Mutations at the interface between an antibody Fv and a bacterial nucleotidyltransferase domain

The surface covered by this antibody Fv combines two helical stretches and nearby loops of its target, a bacterial polymerase beta nucleotidyltransferase domain-containing protein. It presents histidines, aspartates and patches of nonpolar side chains. All structures and effects on binding described here are computed predictions, not measurements.

Target sequence: MDFPHKAAVIQTILDAAPGIKKIFLFGSRARGDNKNPHADIDIGIIGSRKADFSVLAKIADALDCLDTLYSIDVSDFTERNDAFSQQAFSEMVVLYEKK

Starting Fv: VH: QVQLQESGPGLVKPSETLSLTCTVSGGSISHFSWSWIRQPPGKGLEWIGYIDFGGDAYYNPSLRSRVTISVDTSKNQFSLKLSSVTAADTAVYYCARLLLRITAKREDRHIWGQGTMVTVSS VL: DIQMTQSPSSLSASVGDRVTITCQASQDISSYLNWYQQKPGKAPKLLIYDASKLLTGVPSRFSGSGSGTDFTFTISSLQPEDIATYYCQQNYDYPLTFGLGTKVDIK

Predicted structure:
């Protein structure tokens, strides 16, 4: 699934947080069932270690500078296996993966 | 103290290409998105398009076939080219950092240049 | 494209009068609407965002309301320095579009 500024979003996350292995889209935009241009964009990240609050805040601040029409919400899925994560993985669209 | 200044020729001949540059000072062009807006004399505002720092641009469909917006992060500048101009393209051209999601903490990020008049005439 | 229909195109009022300008969107834009003031020879100045939220430093006599398709901008007591053209602008979807403007003059 493409969305406006996809490449800039990926680069912004990579610039703000070291150790990112995977960035993916999940939620309604990944399923393709959202027609609202202001629906949140749900982004999952997986890194070499779990992101703490300061890393997620740095990512959020950096994405805020792009100032898109929609909110970009970033969640850390590193080493997660709960029900929420399983749903996200079942619908994910990979945007970036370190080789 | 981010400031934007438009520069370029004030007179362009019909059928030629209008070319403007916006110089960003007091801050970095990187990590932001940047807009061009125009206003014909005595008329309303028209959003031309905008570009992110990575070079992805979005254009008003009314102009898409004739417009290119580009960014040069090394010069802290972004630019507008509008091809095949006619008298209808005579306008004041503004560069801006428009906020699309405005909050109380981001109000000061909304910045317009002073505008530059471009006349299309032989 | 989302068309913004602004009314009236111009008005004249006395100092102290209440001034009302309306803006109608061609589709539901929720509250994604801005109001700008533009004085001659100057760039537009943002006054109100999200239909009703005043920017810091904007006088409290300015207000906005509405959601969906119908929006209202009000100056509660017109002052001489409010002579300008006012524009609504939607930021719900690309391309960003403006109303044609309302020119406000003093009688």
């Amino acid at each position: 699934m493409d969305f406006p500024h996809k490449a800039a979003v990926i680069q912004t996350i990579l610039d703000a947080a070291p150790g990112i292995k995977k960035i993916f889209l999940f939620g309604s935009r990944a399923r393709g069932d959202n027609k609202n241009p202001h629906a949140d964009i749900d982004i999952g990240i997986i890194g070499s270690r779990k992101a703490d609050f300061s890393v997620l805040a740095k990512i959020a601040d950096a994405l805020d500078c792009l100032d898109t029409l929609y909110s970009i919400d970033v969640s850390d899925f590193t080493e997660r296996n709960d029900a929420f994560s399983q749903q996200a993985f079942s619908e994910m669209v990979v945007l970036y993966e370190k080789k | 103290q981010v400031q934007l200044q438009e520069s370029g020729p004030g007179l362009v001949k019909p059928s030629e290409t209008l070319s403007l540059t916006c110089t960003v000072s007091g801050g970095s062009i990187s990590h932001f998105s940047w807009s061009w807006i125009r206003q014909p004399p005595g008329k309303g505002l028209e959003w031309i398009g905008y570009i992110d720092f990575g070079g992805d641009a979005y254009y008003n469909p009314s102009l898409r076939s004739r417009v290119t917006i580009s960014v040069d992060t090394s010069k802290n500048q972004f630019s507008l080219k509008l091809s095949s101009v006619t008298a209808a393209d005579t306008a004041v051209y503004y560069c801006a950092r428009l906020l699309l999601r405005i909050t109380a903490k981001r109000e000061d990020r909304h910045i317009w240049g002073q505008g530059t008049m471009v006349t299309v005439s032989s | 494209d989302i068309q913004m229909t602004q009314s009236p195109s111009s008005l004249s009022a006395s100092v102290g009068d209440r001034v009302t300008i309306t803006c109608q969107a061609s589709q539901d834009i929720s509250s994604y609407l801005n109001w700008y003031q533009q004085k001659p020879g100057k760039a537009p100045k943002l006054l109100i965002y999200d239909a009703s939220k005043l920017l810091t430093g904007v006088p409290s006599r300015f207000s906005g309301s509405g959601s969906g398709t119908d929006f209202t901008f009000t100056i509660s007591s017109l002052q001489p320095e409010d002579i300008a053209t006012y524009y609504c602008q939607q930021n719900y979807d690309y391309p960003l579009t403006f109303g044609l403007g309302t020119k406000v003059d003093i009688k």

Numbering is sequential along each chain, and antibody residues are labelled heavy or light. Initially, heavy CDR-H2 covers target His5 and Ala8, CDR-H1 meets target Cys65 and Leu66, and CDR-H3 follows the target from Asp64 to Tyr70. The light chain reaches target Pro37, His38 and Leu69. Each variant is made from and compared with the reference, the best design so far.

Heavy F53I is predicted to bind more weakly than the starting Fv. The phenylalanine rests against target Ala8 and Leu66, whereas the isoleucine variant cannot be placed reliably on the target. A shorter, branched side chain may cover this nonpolar patch less well than a flat ring.

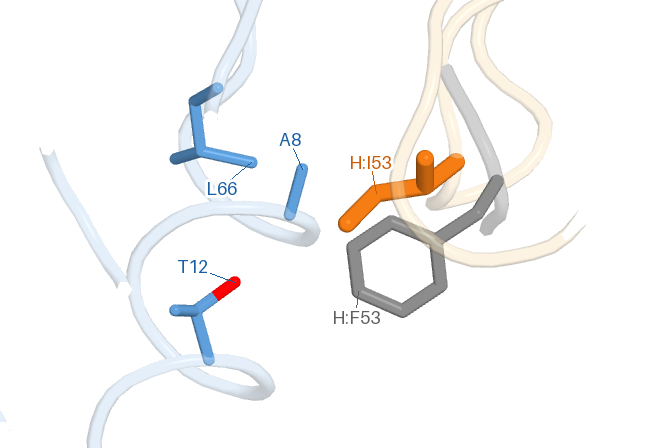
Heavy F53I near target Ala8, Thr12 and Leu66, with the old side chain gray, the new one orange and target residues blue. These views use one predicted model apiece and draw its polar contacts as dashes; only those that persist from model to model count as bonds in the text.

Heavy L98V leaves predicted affinity about the same and is not kept. Leucine and valine both only graze target Asp67, so shortening the side chain probably costs little. Nearby, heavy Arg106 gains packing against that aspartate.

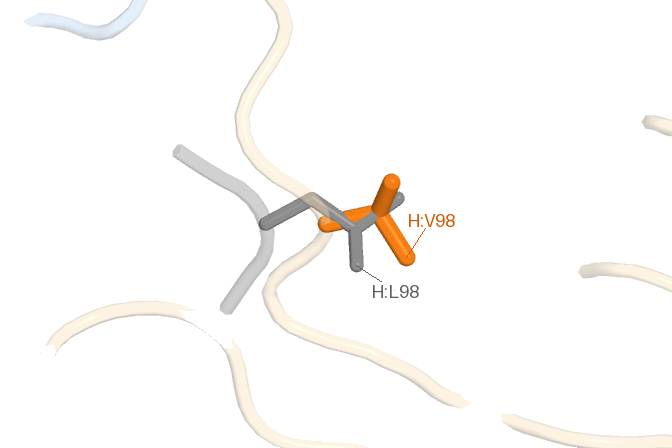
Heavy L98V, with no target residue close enough to be drawn.

With light N91L, predicted affinity increases, and the variant becomes the reference. Either residue hydrogen-bonds to target His38 through its backbone. Elsewhere, heavy Asp56 engages target His5, while heavy Ser33 and Tyr50 lose hydrogen bonds and heavy Tyr58 leaves target Pro4. These mixed changes do not clearly explain the gain.

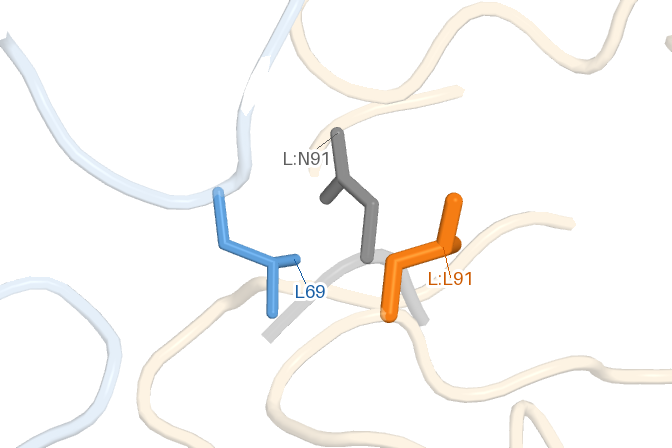
Light N91L beside target Leu69.

Heavy L99S is predicted to bind more tightly and is carried forward. Leucine presses against target Asp67, whereas serine hydrogen-bonds to it, and a small polar group plausibly suits this charged neighbor better. Heavy Ser33 and Tyr50 recover their hydrogen bonds and light Tyr94 reaches target Tyr70, although light Tyr92 loses a bond to target Asn36.

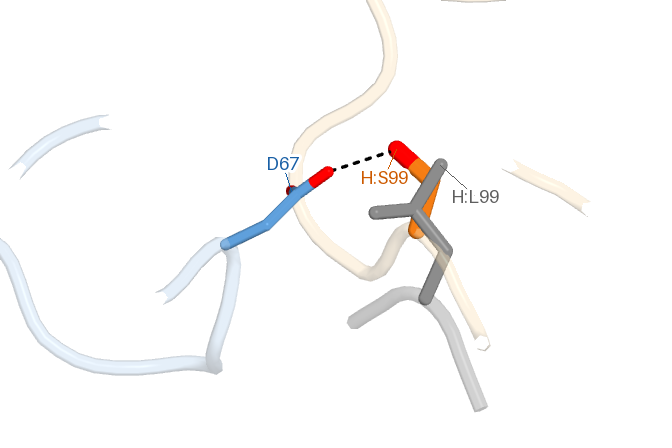
Heavy L99S beside target Asp67.

Heavy Y50L is expected to be a much weaker binder. Tyrosine both lies against target His5 and hydrogen-bonds to it; with leucine, no dependable complex emerges. Leucine has neither an aromatic ring nor a polar group to offer the histidine, which may explain the drop.

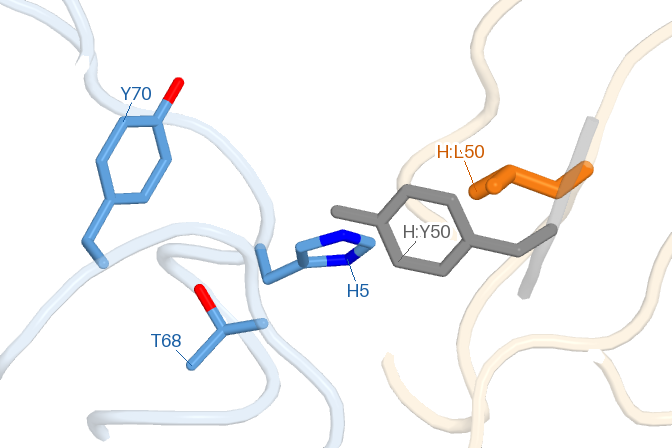
Heavy Y50L with target His5, Thr68 and Tyr70.

Heavy S99D ranks about level with the reference, so serine stays. The hydrogen bond to target Asp67 gives way to packing that brings like charges together. Heavy Leu100 and Arg101 lose their backbone bonds to that aspartate, but heavy Arg101 and Arg109 now lean against it, and their positive charges may offset the repulsion.

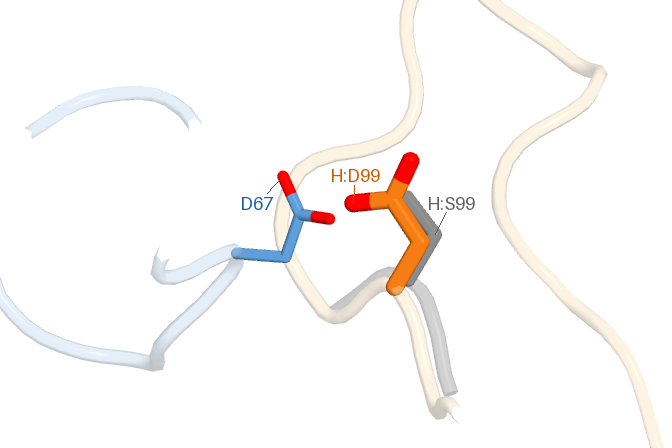
Heavy S99D beside target Asp67.

Heavy F53I, now made on the reference carrying light N91L and heavy L99S, ranks far worse. The ring that covers target Ala8 and Leu66 is removed, and the binding arrangement again becomes uncertain. A loss in both backgrounds suggests that hydrophobicity alone is insufficient here.

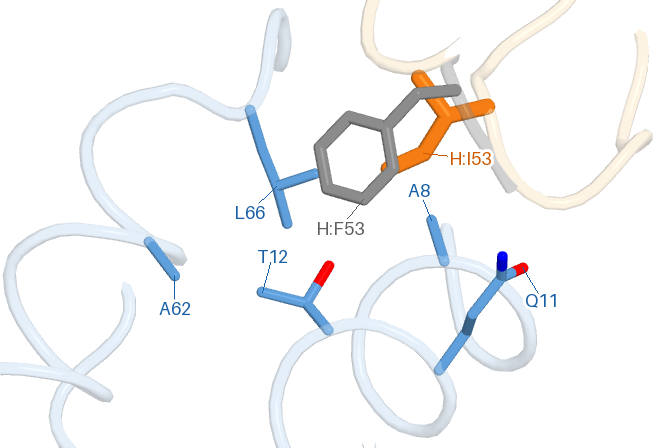
Heavy F53I with target Ala8, Gln11, Thr12, Ala62 and Leu66.

Heavy F32W is a poorer predicted binder. Both rings sit against target Cys65, so the larger indole finds no new partner, and heavy Tyr50 loses its hydrogen bond to target His5. The added bulk may disturb how the neighboring loops sit.

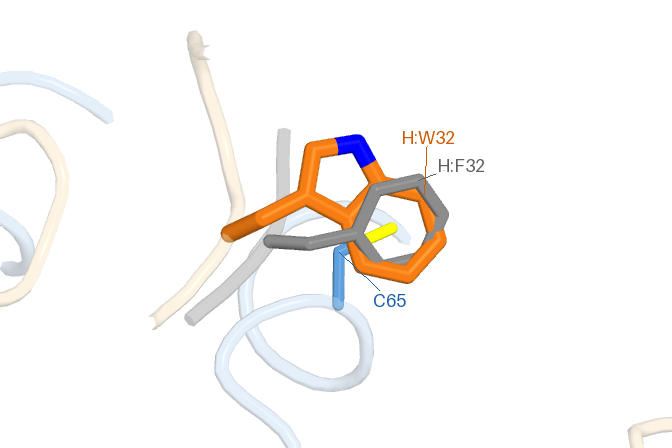
Heavy F32W beside target Cys65.

For light Y94S, predicted affinity decreases sharply. Tyrosine lies against target Leu69 and Tyr70, and the serine variant has no reliable placement. Serine retains a hydroxyl but is probably too small to cover these bulky side chains.

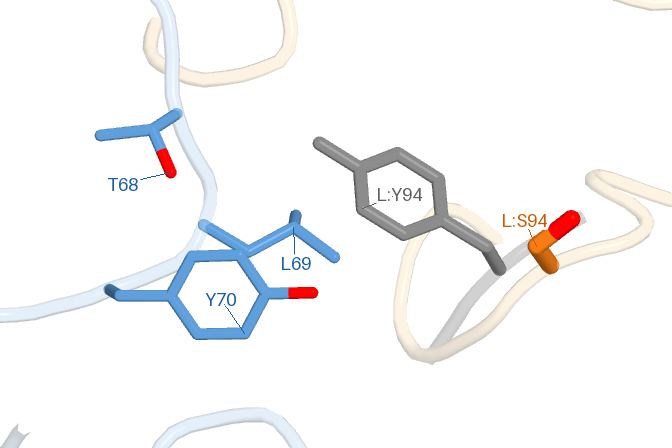
Light Y94S with target Thr68, Leu69 and Tyr70.

Heavy Y50N is predicted to bind more weakly. Asparagine makes no lasting contact with the target, giving up the tyrosine's packing and hydrogen bond with target His5, and light Tyr94 loses touch with target Tyr70. New contacts, including heavy Tyr58 against target His5 and a hydrogen bond from heavy His31 to target Asp15, apparently fail to compensate.

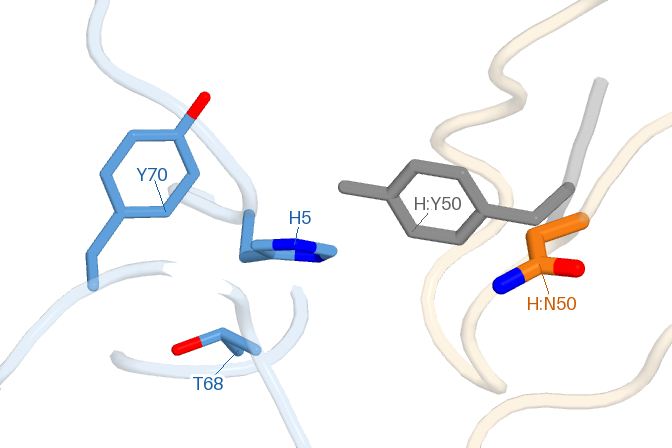
Heavy Y50N with target His5, Thr68 and Tyr70.

Heavy S33D is a much poorer predicted binder. Serine hydrogen-bonds to the backbone of target Leu66, but aspartate engages target His5 instead. Heavy Tyr50 and Asp52 lose their hydrogen bonds to that histidine, and heavy Phe32 leaves target Cys65. The new carboxylate seems to compete for a partner that is already well served.

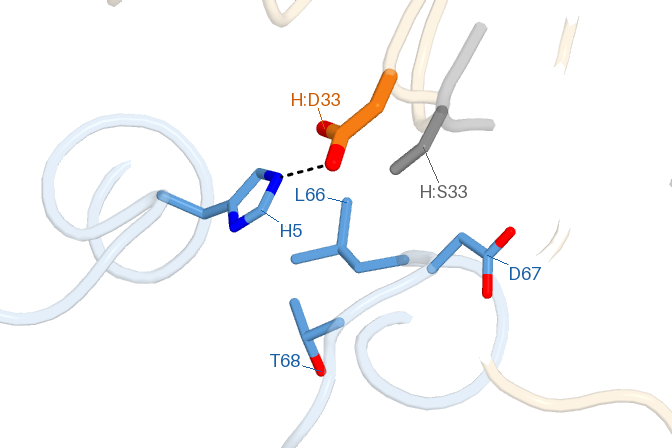
Heavy S33D with target His5, Leu66, Asp67 and Thr68.

Light Y92L ranks better and joins the reference. Tyrosine rests on target Pro37 and His38 and bonds to the latter through its backbone, while leucine only brushes target His38 and Leu69. Direct contact diminishes, so the contacts do not account for the improvement.

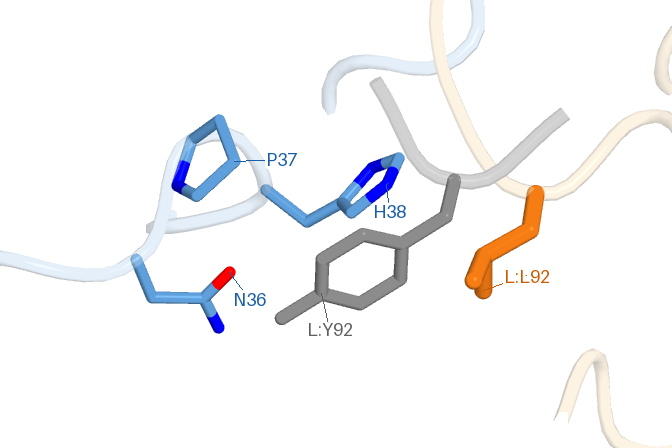
Light Y92L with target Asn36, Pro37 and His38.

Heavy E107Q and light D93M together are expected to give a stronger binder, and both mutations are kept. Heavy position 107 has no persistent target contact before or after, and light position 93 stays against target His38. Heavy Arg109 gains a salt bridge to target Asp67. Removing negative charges may suit this acidic site, but neither mutation can be credited alone.

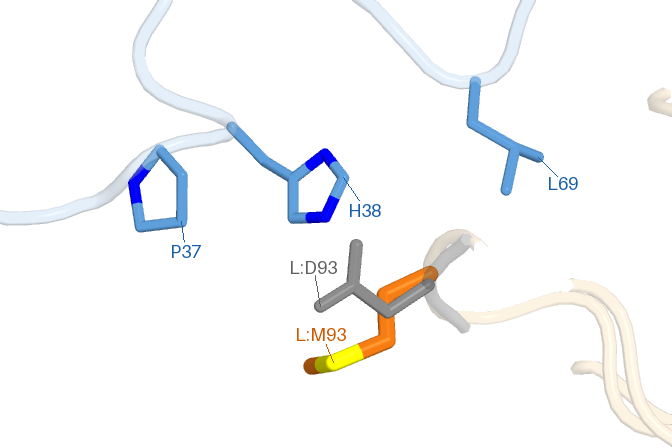
Light D93M with target Pro37, His38 and Leu69.

Heavy G54W is predicted to bind far more weakly. Glycine just skims target Ala7 and Ala8, and the tryptophan variant yields no trustworthy complex. There may be too little room beside this helix for an indole, or the loop may need glycine's backbone flexibility.

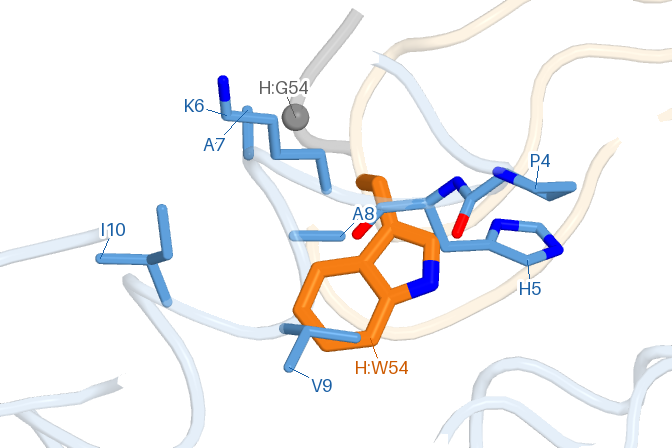
Heavy G54W laid onto the reference pose, with target Pro4 through Ile10.

With heavy D52E and heavy L100I combined, predicted affinity decreases greatly. In the reference, heavy Asp52 hydrogen-bonds to target His5 and touches target Ala8, while heavy Leu100 lies against target Asp67 and Leu69 and bonds to the aspartate through its backbone. The variant's position on the target is uncertain. Both mutations preserve chemistry, so length or branching probably matters, but either could be responsible.

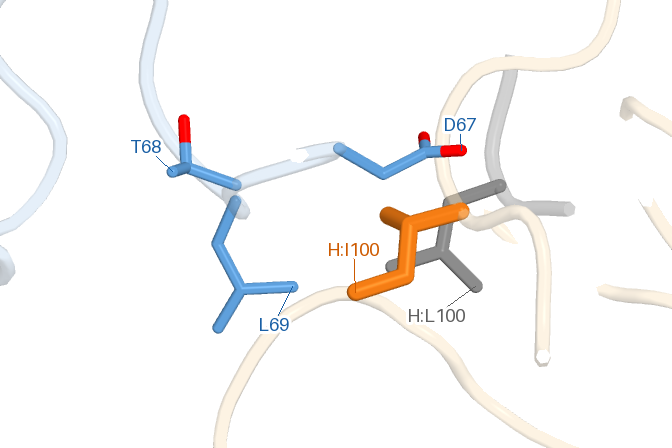
Heavy L100I with target Asp67, Thr68 and Leu69.

Heavy Y50M ranks far worse. Methionine makes only glancing contact with target His5, where tyrosine packs. Heavy Tyr58 engages that histidine instead, but heavy Ser99 loses its hydrogen bond to target Asp67 and heavy Arg109 its salt bridge to target Asp64. A flexible chain seems a poor substitute for the rigid ring.

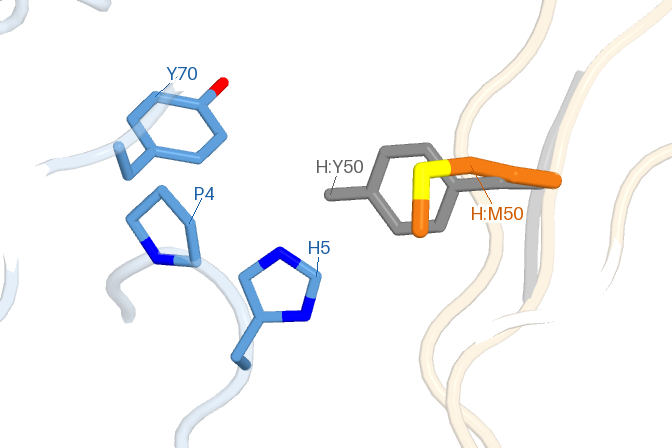
Heavy Y50M with target Pro4, His5 and Tyr70.

The variant pairing heavy H31F with heavy S99L is expected to be a much weaker binder. Phenylalanine keeps the histidine's backbone bond to target Leu66 and adds packing against target Cys65. Leucine forfeits the serine's hydrogen bond to target Asp67, and heavy Arg109 loses its salt bridges to target Asp64 and Asp67. Reversing heavy L99S probably contributes, though the mutations' effects cannot be separated.

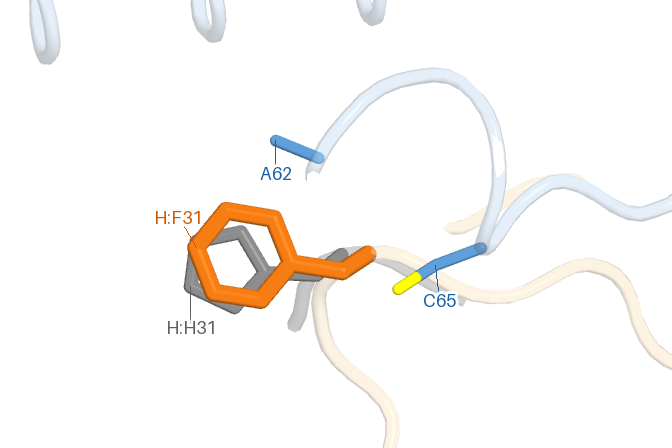
Heavy H31F with target Ala62 and Cys65.

Heavy Y50R is predicted to bind much more weakly. A long, positively charged side chain replaces the ring against target His5, and no convincing binding arrangement results. As with leucine, asparagine and methionine, loss of aromatic packing is a plausible cause, especially since this reference holds the tyrosine there without its hydrogen bond.

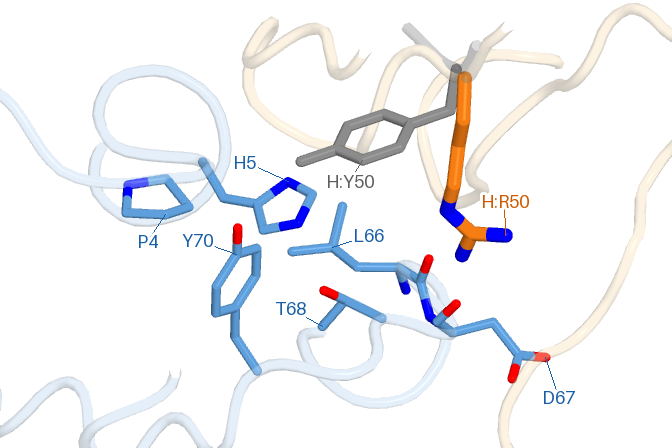
Heavy Y50R laid onto the reference pose, with target Pro4, His5, Leu66, Asp67, Thr68 and Tyr70.

The best design overall carries heavy L99S and E107Q with light N91L, Y92L and D93M. It ranks far better than the starting Fv, and its interface is predicted with confidence.

Final Fv: VH: QVQLQESGPGLVKPSETLSLTCTVSGGSISHFSWSWIRQPPGKGLEWIGYIDFGGDAYYNPSLRSRVTISVDTSKNQFSLKLSSVTAADTAVYYCARLSLRITAKRQDRHIWGQGTMVTVSS VL: DIQMTQSPSSLSASVGDRVTITCQASQDISSYLNWYQQKPGKAPKLLIYDASKLLTGVPSRFSGSGSGTDFTFTISSLQPEDIATYYCQQLLMYPLTFGLGTKVDIK

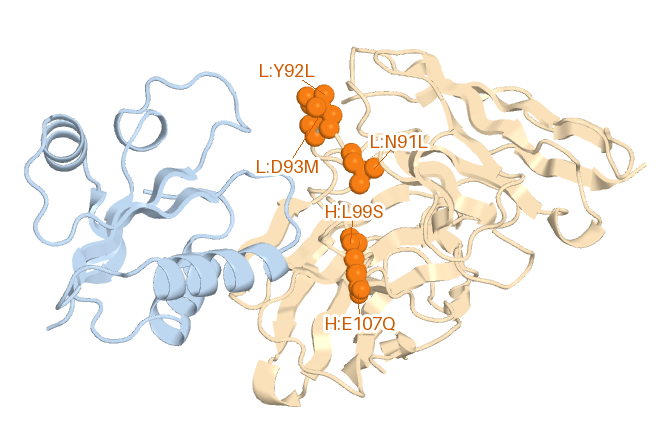
The whole final complex, with the target pale blue, the binder pale orange and side chains that differ from the start as orange spheres.

The predictions favor a binder that holds this target with aromatic rings: heavy Tyr50 on target His5, heavy Phe53 on target Ala8, Gln11 and Leu66, heavy Phe32 on target Cys65, and light Tyr94 on target Leu69 and Tyr70. Short polar side chains supply hydrogen bonds, with heavy Ser33 reaching the backbone of target Leu66 and heavy Asp52 reaching target His5. The target's acidic pair, Asp64 and Asp67, is met by heavy Arg106 and Arg109, by the backbone of heavy Leu100 and Arg101, and preferably by a small polar residue at heavy 99. Leucine is favored at light 91 and 92, for reasons the contacts leave open, as is the joint removal of negative charge at heavy 107 and light 93.

The predictions disfavor nonaromatic replacements at heavy 50, heavy 53 and light 94, tryptophan at heavy 32 or 54, and aspartate at heavy 33. They also argue against leucine at heavy 99 and against reshaping heavy 52 and 100 together, even with chemically similar side chains.